The starting design is a helical minibinder of 89 residues, and its target is an AbiEi family antitoxin from a type IV toxin-antitoxin system of Gammaproteobacteria.

Target sequence: MSRGLGAIHIWIEHYRTVLRPKLGGIRLVAPGDWREIPLTPNDYWGGEVAADELTRYLQPYELQLFTFEPLQKKLALLKAKPDPAGRLWLVPAFWGKGLDININAKALLAVAELLASSDSRNKEVAELINEQYLHLKILPETRV

Starting design: MSEEEKEEIIEIILEIAKKHGLDLKDAEKAAKIFIKMLEEEDGEIDVEKFFRELERMQKEGLIKSQPIQFALLFMFAILKLEKREREKQ

Here is the predicted structure of the unmutated complex.
């Protein structure tokens, strides 16, 4: 029963190369202080913010906000300008509505997003999250 | 793979799907494809092929869920299967 079991890094690679580009959403000019963004119970931080929440090791710069709210409603509330190069990525949540993301789900989403970046500090944080929460044998390389 | 092993894998996948609020009928269909591919590929999953099959099923109306909704599900399933395999050693 070891069939495909070394595959988690392949699933993370598939996320990075295939699924992540299909997530959709809209990129926005980030507000001055992301901590002041009004969240609802339908909003979830991913990426670097989630990594900071799990480890306290990273100062978030790229912001990934998942939401189950209609994006037009969130855009109006945020009063943020769309910008394809923007640091705030407002993303439709792709998992089931109404279930709390547990700590391990949050860790996995954070690792997958950190490894999608080219920042070597994000690889270090992904390894820390893996050591603390996931315990995977293999992590994919970040882009260099 | 034995029918008992297949049922155990499906049970793990459905347990995770329930915790994440996913459509259980669609999750079961995805789990059966996952197992079929495990058998056909001698334990190696072609993840791209797996998601292409889910996309085909959605386009044909066989599942209503967006295939990306299952990405987290199957990553968790792989984690649990890897842990189970380590415990056998």
């Amino acid at each position: 029963m070891s069939r495909g079991l070394g595959a988690i890094h392949i699933w993370i690679e598939h996320y990075r190369t295939v699924l992540r580009p299909k997530l959709g959403g809209i990129r926005l000019v980030a507000p001055g202080d992301w901590r002041e963004i009004p969240l609802t119970p339908n909003d979830y931080w991913g990426g670097e913010v989630a990594a900071d929440e799990l480890t306290r090791y990273l100062q978030p710069y790229e912001l990934q906000l998942f939401t189950f709210e209609p994006l037009q409603k969130k855009l109006a509330l945020l009063k943020a300008k769309p910008d394809p190069a923007g640091r705030l990525w407002l993303v439709p949540a792709f998992w089931g509505k109404g279930l709390d993301i547990n700590i391990n789900a949050k860790a996995l989403l954070a690792v997958a997003e950190l490894l999608a970046s080219s920042d070597s500090r994000n690889k270090e944080v992904a390894e820390l999250i893996n050591e603390q929460y996931l315990h995977l044998k293999i992590l994919p390389e970040t882009r260099v | 793979m034995s029918e008992e092993e297949k049922e155990e894998i499906i049970e793990i996948i459905l347990e995770i799907a329930k915790k994440h609020g996913l459509d259980l009928k669609d999750a079961e269909k995805a789990a059966k494809i996952f197992i079929k591919m495990l058998e056909e590929e001698d334990g190696e999953i072609d993840v791209e092929k797996f998601f292409r099959e889910l996309e085909r099923m959605q386009k044909e109306g066989l599942i209503k869920s967006q295939p990306i909704q299952f990405a987290l599900l199957f990553m968790f399933a792989i984690l649990k299967l890897e842990k189970r395999e380590r415990e056998k050693q």

The binder lies against the target mainly through helices 3 and 4. Its F34, I45, V47, F50, F51, F74, M75 and I78 gather around the target's W11. Helix 4 also meets the target's L19, L23 and F94 and the stretch from N104 to L109, while helix 1 reaches the target loop containing G96. Every structure and outcome here is a computed prediction, not a laboratory measurement.

## Positions 20 and 78

Is binding diminished in the mutant with H to Y at position 20 and I to V at position 78? No, it is predicted to be enhanced, and this becomes the working design. Y20, in helix 1, keeps the backbone hydrogen bond to the target's G96 but stops packing against L99. The smaller V78, in helix 4, still touches the target's I8 and W11. These contacts do not explain the gain, and neither mutation can be credited alone.

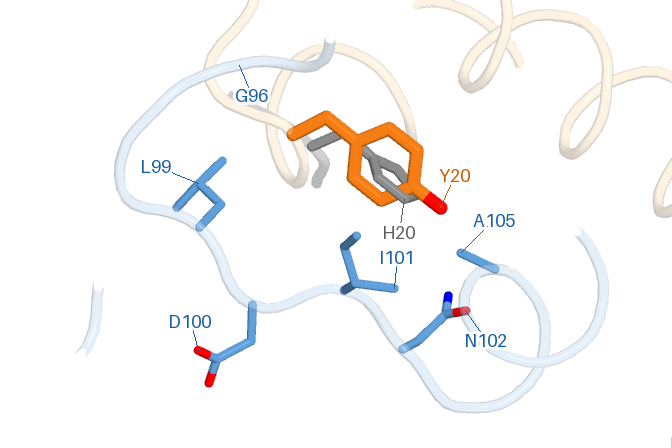
H to Y at position 20 near the target's G96 and L99, with the old side chain gray, the new one orange and target residues blue. Here and below, any dashes link polar atoms that lie close in one sampled model; a bond that most other predictions lack is treated as absent in the text.

## Positions 75 and 79

How do M to A at position 75 and L to D at position 79 change affinity? They probably lower it sharply, and no reliable bound arrangement emerges. In helix 4, M75 covers the target's I8, W11, I12 and Y15, and L79 meets L108 and L134. Alanine probably leaves a cavity and aspartate puts charge on a greasy surface, but their effects cannot be separated.

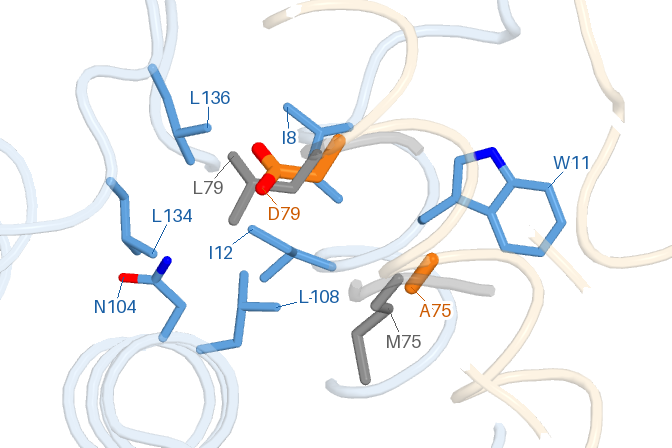
M to A at position 75 and L to D at position 79, overlaid on the earlier pose near the target's W11, I12, L108 and L134.

## Positions 21 and 81

Is G to E at position 21, with L to I at position 81, deleterious to binding? Yes, strongly so in the prediction. Loop position 21 only grazes the target near K97 before and after, and position 81 in helix 4 keeps its contact with the target's L5. However, the binder's Y20 loses its backbone hydrogen bond to the target's G96. The loop may need glycine's flexibility, though either mutation could be responsible.

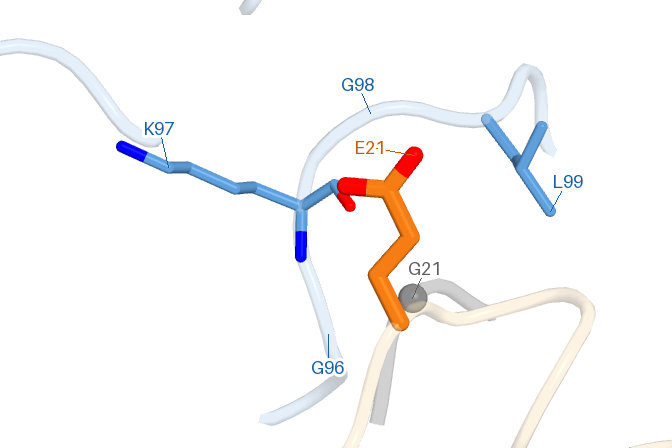
G to E at position 21 beside the target's G96, K97, G98 and L99.

## Position 47

Does the binder bind better with V to P at position 47? Yes, it is predicted to, and proline joins the working design. Valine touches the target's W11 and H14; proline keeps both and adds I10. Proline often suits the start of a helix, so it may steady helix 3 while fitting its ring against these residues.

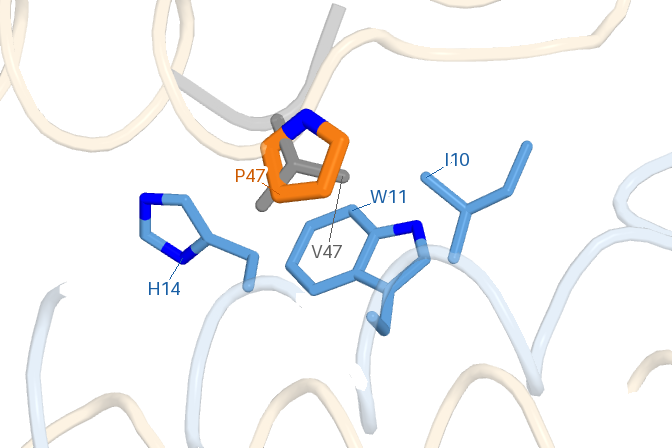
V to P at position 47 beside the target's I10, W11 and H14.

## Position 76

Is binding diminished with F to K at position 76? Yes, predicted binding falls steeply. In helix 4, phenylalanine rests against the target's N102, N104 and L108, whereas lysine makes only a hydrogen bond to N102. The binder's F51, I68 and M75 each lose a contact too. A polar bond seems a poor exchange for nonpolar packing here.

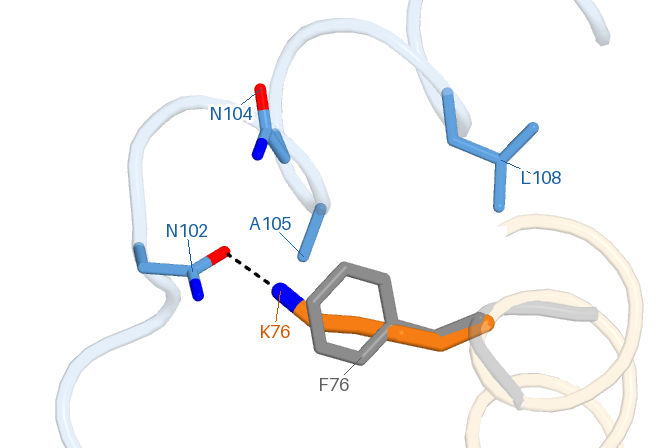
F to K at position 76 near the target's N102, N104, A105 and L108.

## Position 47 again

How does P to A at position 47 change affinity? It probably lowers it greatly, leaving no dependable model of the complex. Alanine has less surface to offer the target's I10, W11 and H14, and it lacks proline's backbone restraint. Either could matter.

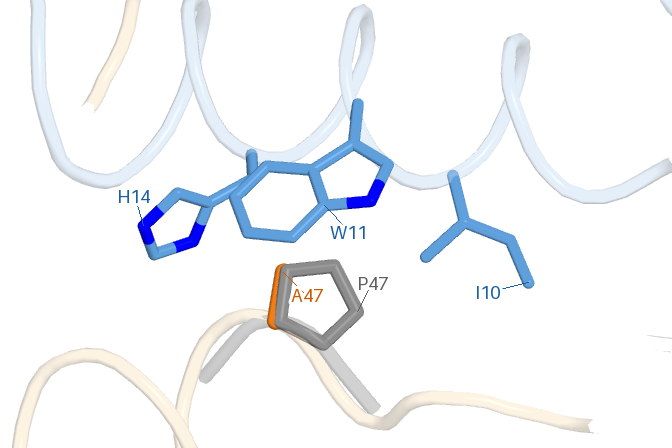
P to A at position 47 with the target's I10, W11 and H14.

## Position 48

Is E to S at position 48 deleterious? No, it is predicted to be neutral, and glutamate stays. In helix 3, glutamate only brushes the target's H14, while serine hydrogen bonds to it. The bond may bring little because it simply replaces bonds to water.

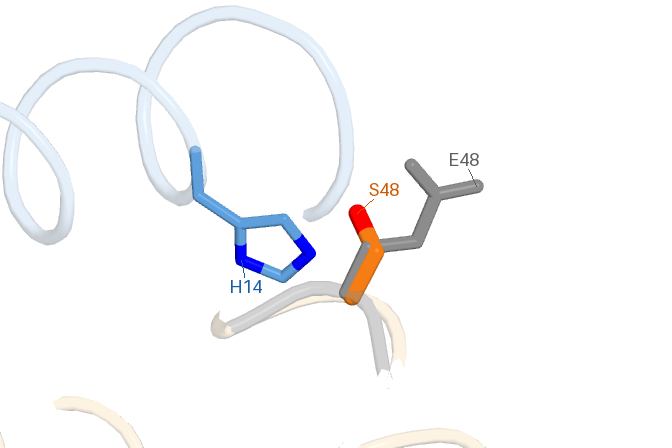
E to S at position 48 next to the target's H14.

## Position 79

Does the binder bind better with L to F at position 79? Yes, the prediction improves, and the mutation is carried forward. Leucine in this design touches the target's I8 and L108. Phenylalanine keeps these and reaches N104, L134 and L136, suggesting that its larger ring fills a mostly hydrophobic hollow more completely.

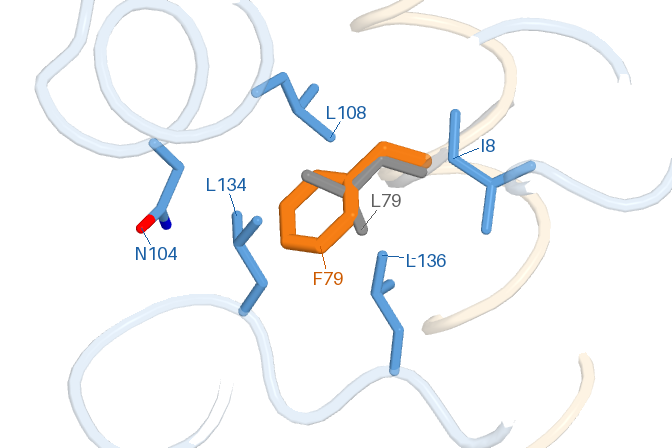
L to F at position 79 among the target's I8, N104, L108, L134 and L136.

## Position 51

Is binding diminished with F to Y at position 51? No, predicted binding is about the same, and phenylalanine stays. This helix 3 ring keeps the target's H14 and L19 but trades W11 for K22. The added hydroxyl appears to be tolerated, with gains and losses elsewhere perhaps cancelling.

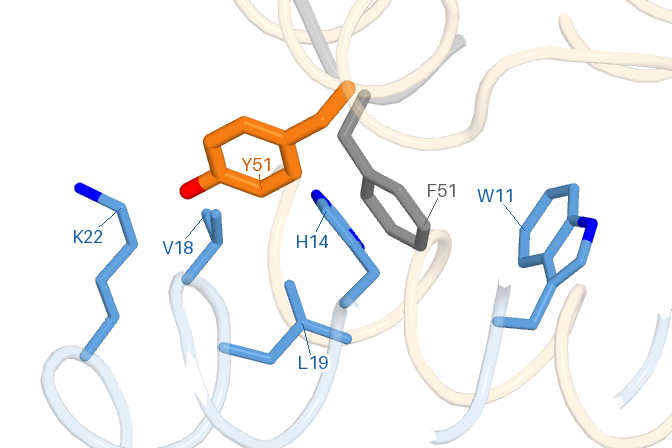
F to Y at position 51 near the target's W11, H14, L19 and K22.

## Position 43

How does G to L at position 43 change affinity? It probably leaves it unchanged, so glycine remains. The loop gives up backbone hydrogen bonds with the target's G4 and L5, and leucine leans on R3 instead, while the binder's D42 loses its salt bridge to that arginine. The target's N-terminal tail seems to accept several arrangements.

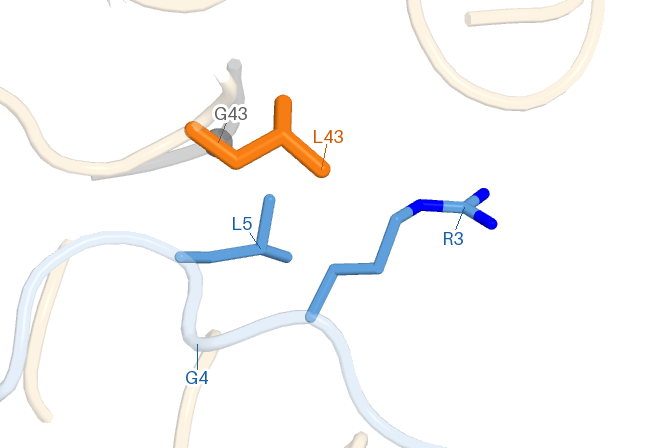
G to L at position 43 beside the target's R3, G4 and L5.

## Positions 19 and 86

Is K to V at position 19, with R to K at position 86, deleterious? No, the pair is predicted to be neutral and is not kept. Position 19, in helix 1, skims the target's L99 and D100 with either side chain. In helix 4, position 86 loses a faint contact with the target's H135, whose backbone gains a hydrogen bond from the binder's K83. Both positions appear peripheral.

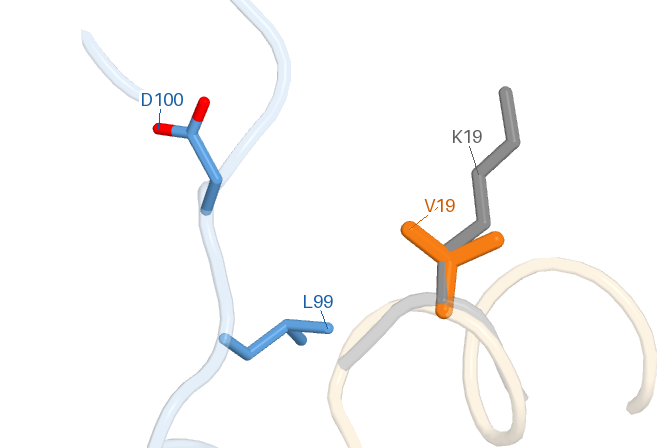
K to V at position 19 near the target's L99 and D100.

## Positions 68 and 71

Does the binder bind better with I to V at position 68 and A to T at position 71? No, it is predicted to bind far worse. In helix 4, I68 sits against the target's L19, L23 and F94, but the shorter valine only grazes F94. T71 keeps alanine's contact with F94 and adds L19. Lost packing at 68 is a plausible cause, although threonine, polar and less suited to helices, may share the blame.

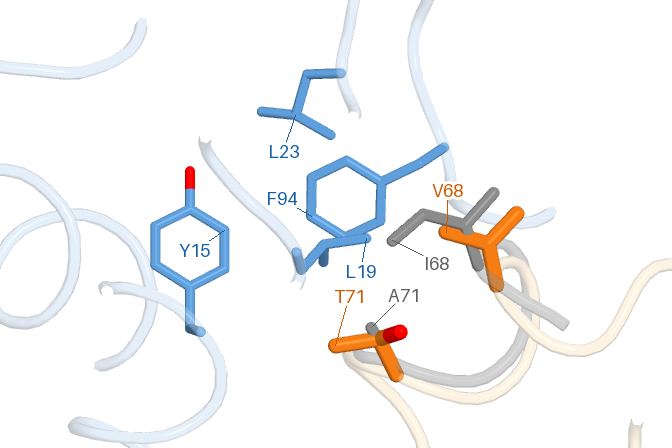
I to V at position 68 and A to T at position 71 near the target's Y15, L19, L23 and F94.

## Position 76 again

Is binding diminished with F to L at position 76? No, it is predicted to be enhanced, and leucine enters the working design. It keeps the target's N104, A105 and L108 but releases N102, whose backbone now hydrogen bonds with the binder's Y20. Unlike lysine, leucine preserves the nonpolar packing, and its smaller size may give Y20 room.

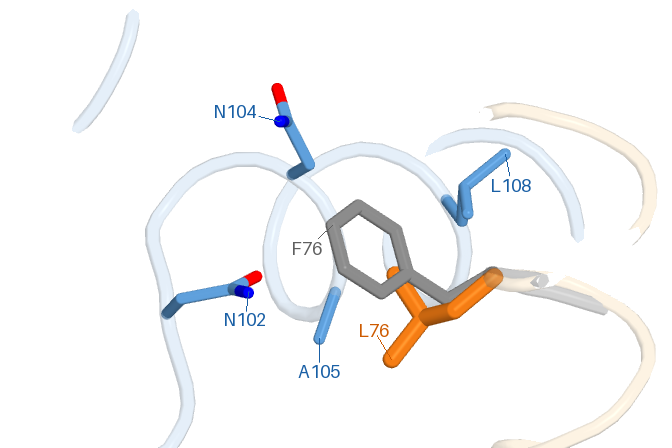
F to L at position 76 near the target's N102, N104, A105 and L108.

## Positions 47 and 79

How do P to A at position 47 and F to L at position 79 change affinity? They probably lower it a great deal. A47 holds the target's W11 and H14 but loses I10. L79 retains only the target's N104, giving up I8, L108, L134 and L136. Both smaller side chains cover less hydrophobic surface, so both may contribute.

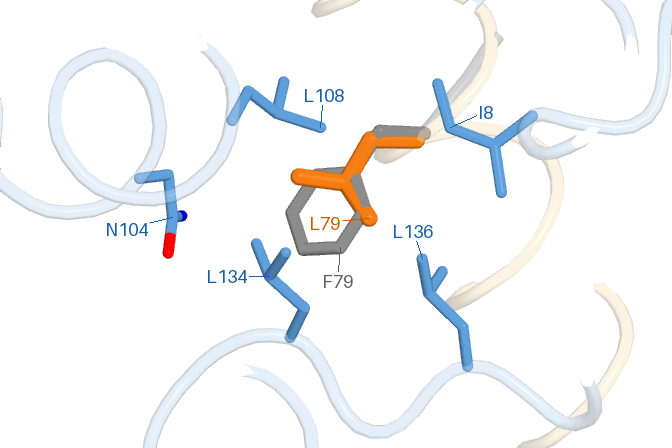
F to L at position 79 among the target's I8, N104, L108, L134 and L136.

## Position 47 alone

Is P to A at position 47 deleterious by itself in the current working design? Yes, predicted binding is plainly weaker, though this time the complex holds together. Alanine again misses the target's I10, as valine did, which supports a role for that contact. The drop is smaller than with the preceding pair, implying that losing F79 adds its own cost.

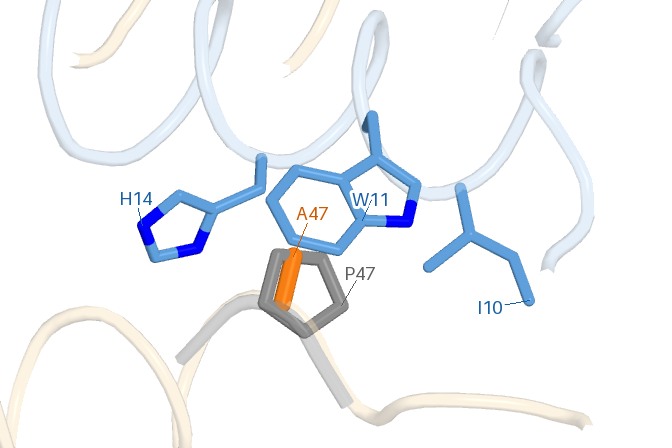
P to A at position 47 against the target's I10, W11 and H14.

## Position 82

Does the binder bind better with E to K at position 82? No, it is predicted to bind worse. Glutamate in helix 4 nestles against the target's L5, G6 and I8, while lysine just brushes G6. Besides losing that packing, a positive charge may sit poorly near the start of a target helix, where acidic groups are generally favored.

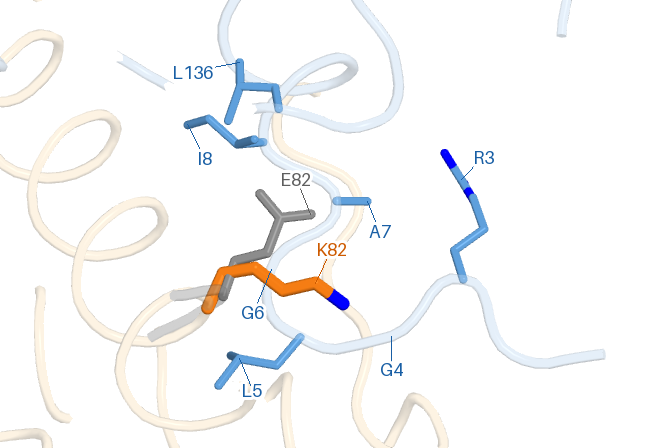
E to K at position 82 near the target's L5, G6 and I8.

## Position 75

Is binding diminished with M to W at position 75? Yes, it is in the prediction, and methionine stays. Tryptophan keeps the target's W11 and Y15 and reaches L108, L109 and A112, but loses I12. The binder's F51, I68 and F79 also lose their respective contacts with the target's L19, L23 and I8. The rigid ring probably crowds a site that flexible methionine fits.

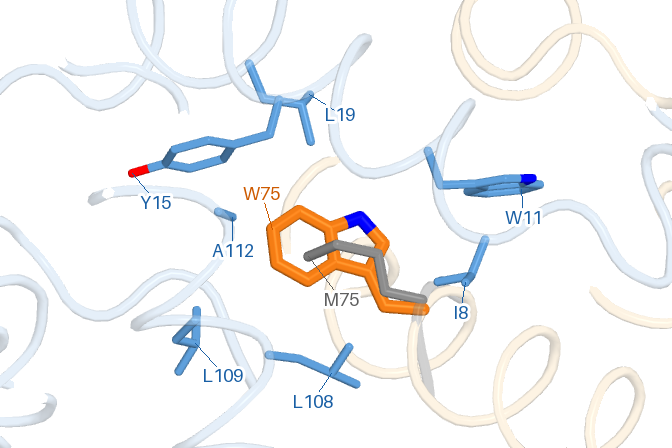
M to W at position 75 among the target's W11, Y15, L108, L109 and A112.

## Position 75 again

How does M to R at position 75 change affinity? It probably reduces it severely, and the binder finds no convincing placement. Arginine is long and flexible like methionine, but it would likely bury a charge among the target's W11, I12 and Y15.

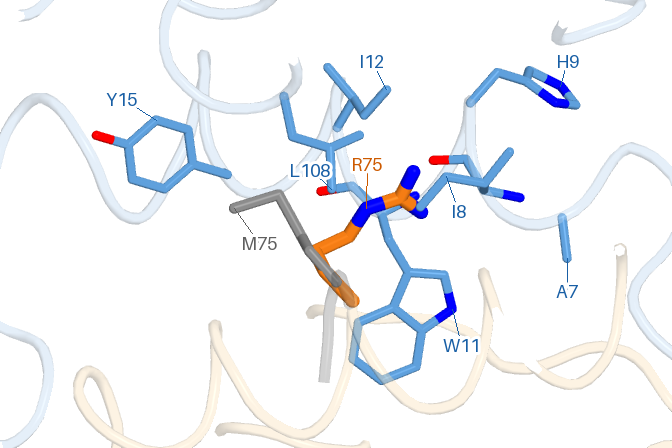
M to R at position 75, overlaid on the earlier pose near the target's W11, I12 and Y15.

## Position 44

Is E to D at position 44 deleterious? No, it is predicted to be neutral, and glutamate is retained. This loop residue has no consistent target contact as glutamate, while aspartate touches the target's R3. That contact with the tail apparently adds little.

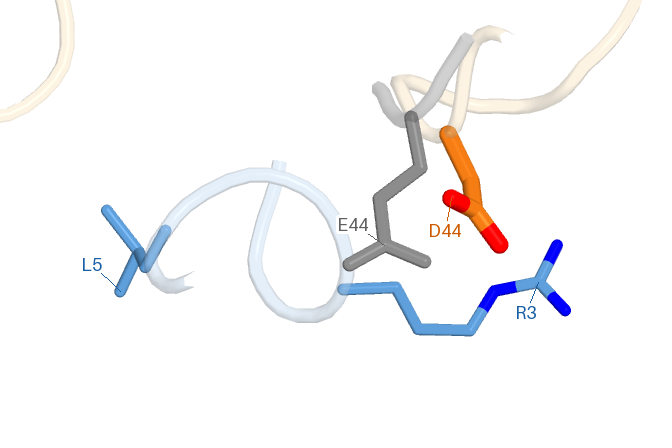
E to D at position 44 near the target's R3 and L5.

## What the target wants

The best design overall carries H to Y at position 20, V to P at position 47, F to L at position 76, I to V at position 78 and L to F at position 79. It is predicted to bind far better than the start, with a confidently modelled interface.

Final design: MSEEEKEEIIEIILEIAKKYGLDLKDAEKAAKIFIKMLEEEDGEIDPEKFFRELERMQKEGLIKSQPIQFALLFMLAVFKLEKREREKQ

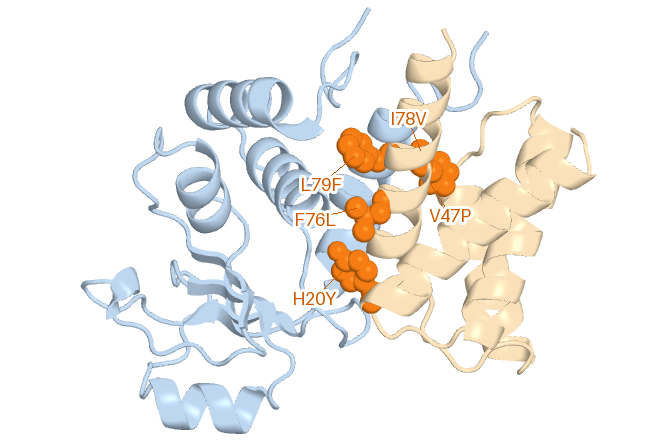
The final complex, with the target pale blue, the binder pale orange and side chains that differ from the start as orange spheres.

The predictions favor a closely fitted hydrophobic face, with helices 3 and 4 surrounding the target's W11. They prefer proline at binder position 47 against the target's I10, W11 and H14, and flexible, nonpolar methionine at 75 against W11, I12 and Y15. Position 76 does best with a medium hydrophobic side chain beside the target's A105 and L108, and 79 with an aromatic ring reaching L134 and L136. Glutamate beats lysine at 82, and either phenylalanine or tyrosine serves at 51. Y20, V78, G21 and I68 are worth keeping, though their evidence comes only from paired mutations.

The predictions disfavor positive charge at 75, 76 or 82, excess bulk at 75, and smaller side chains at 47 or 79. The changes tried at 19, 43, 44, 48 and 86 make little predicted difference, so fit within the hydrophobic center appears to matter more than extra contacts at the rim.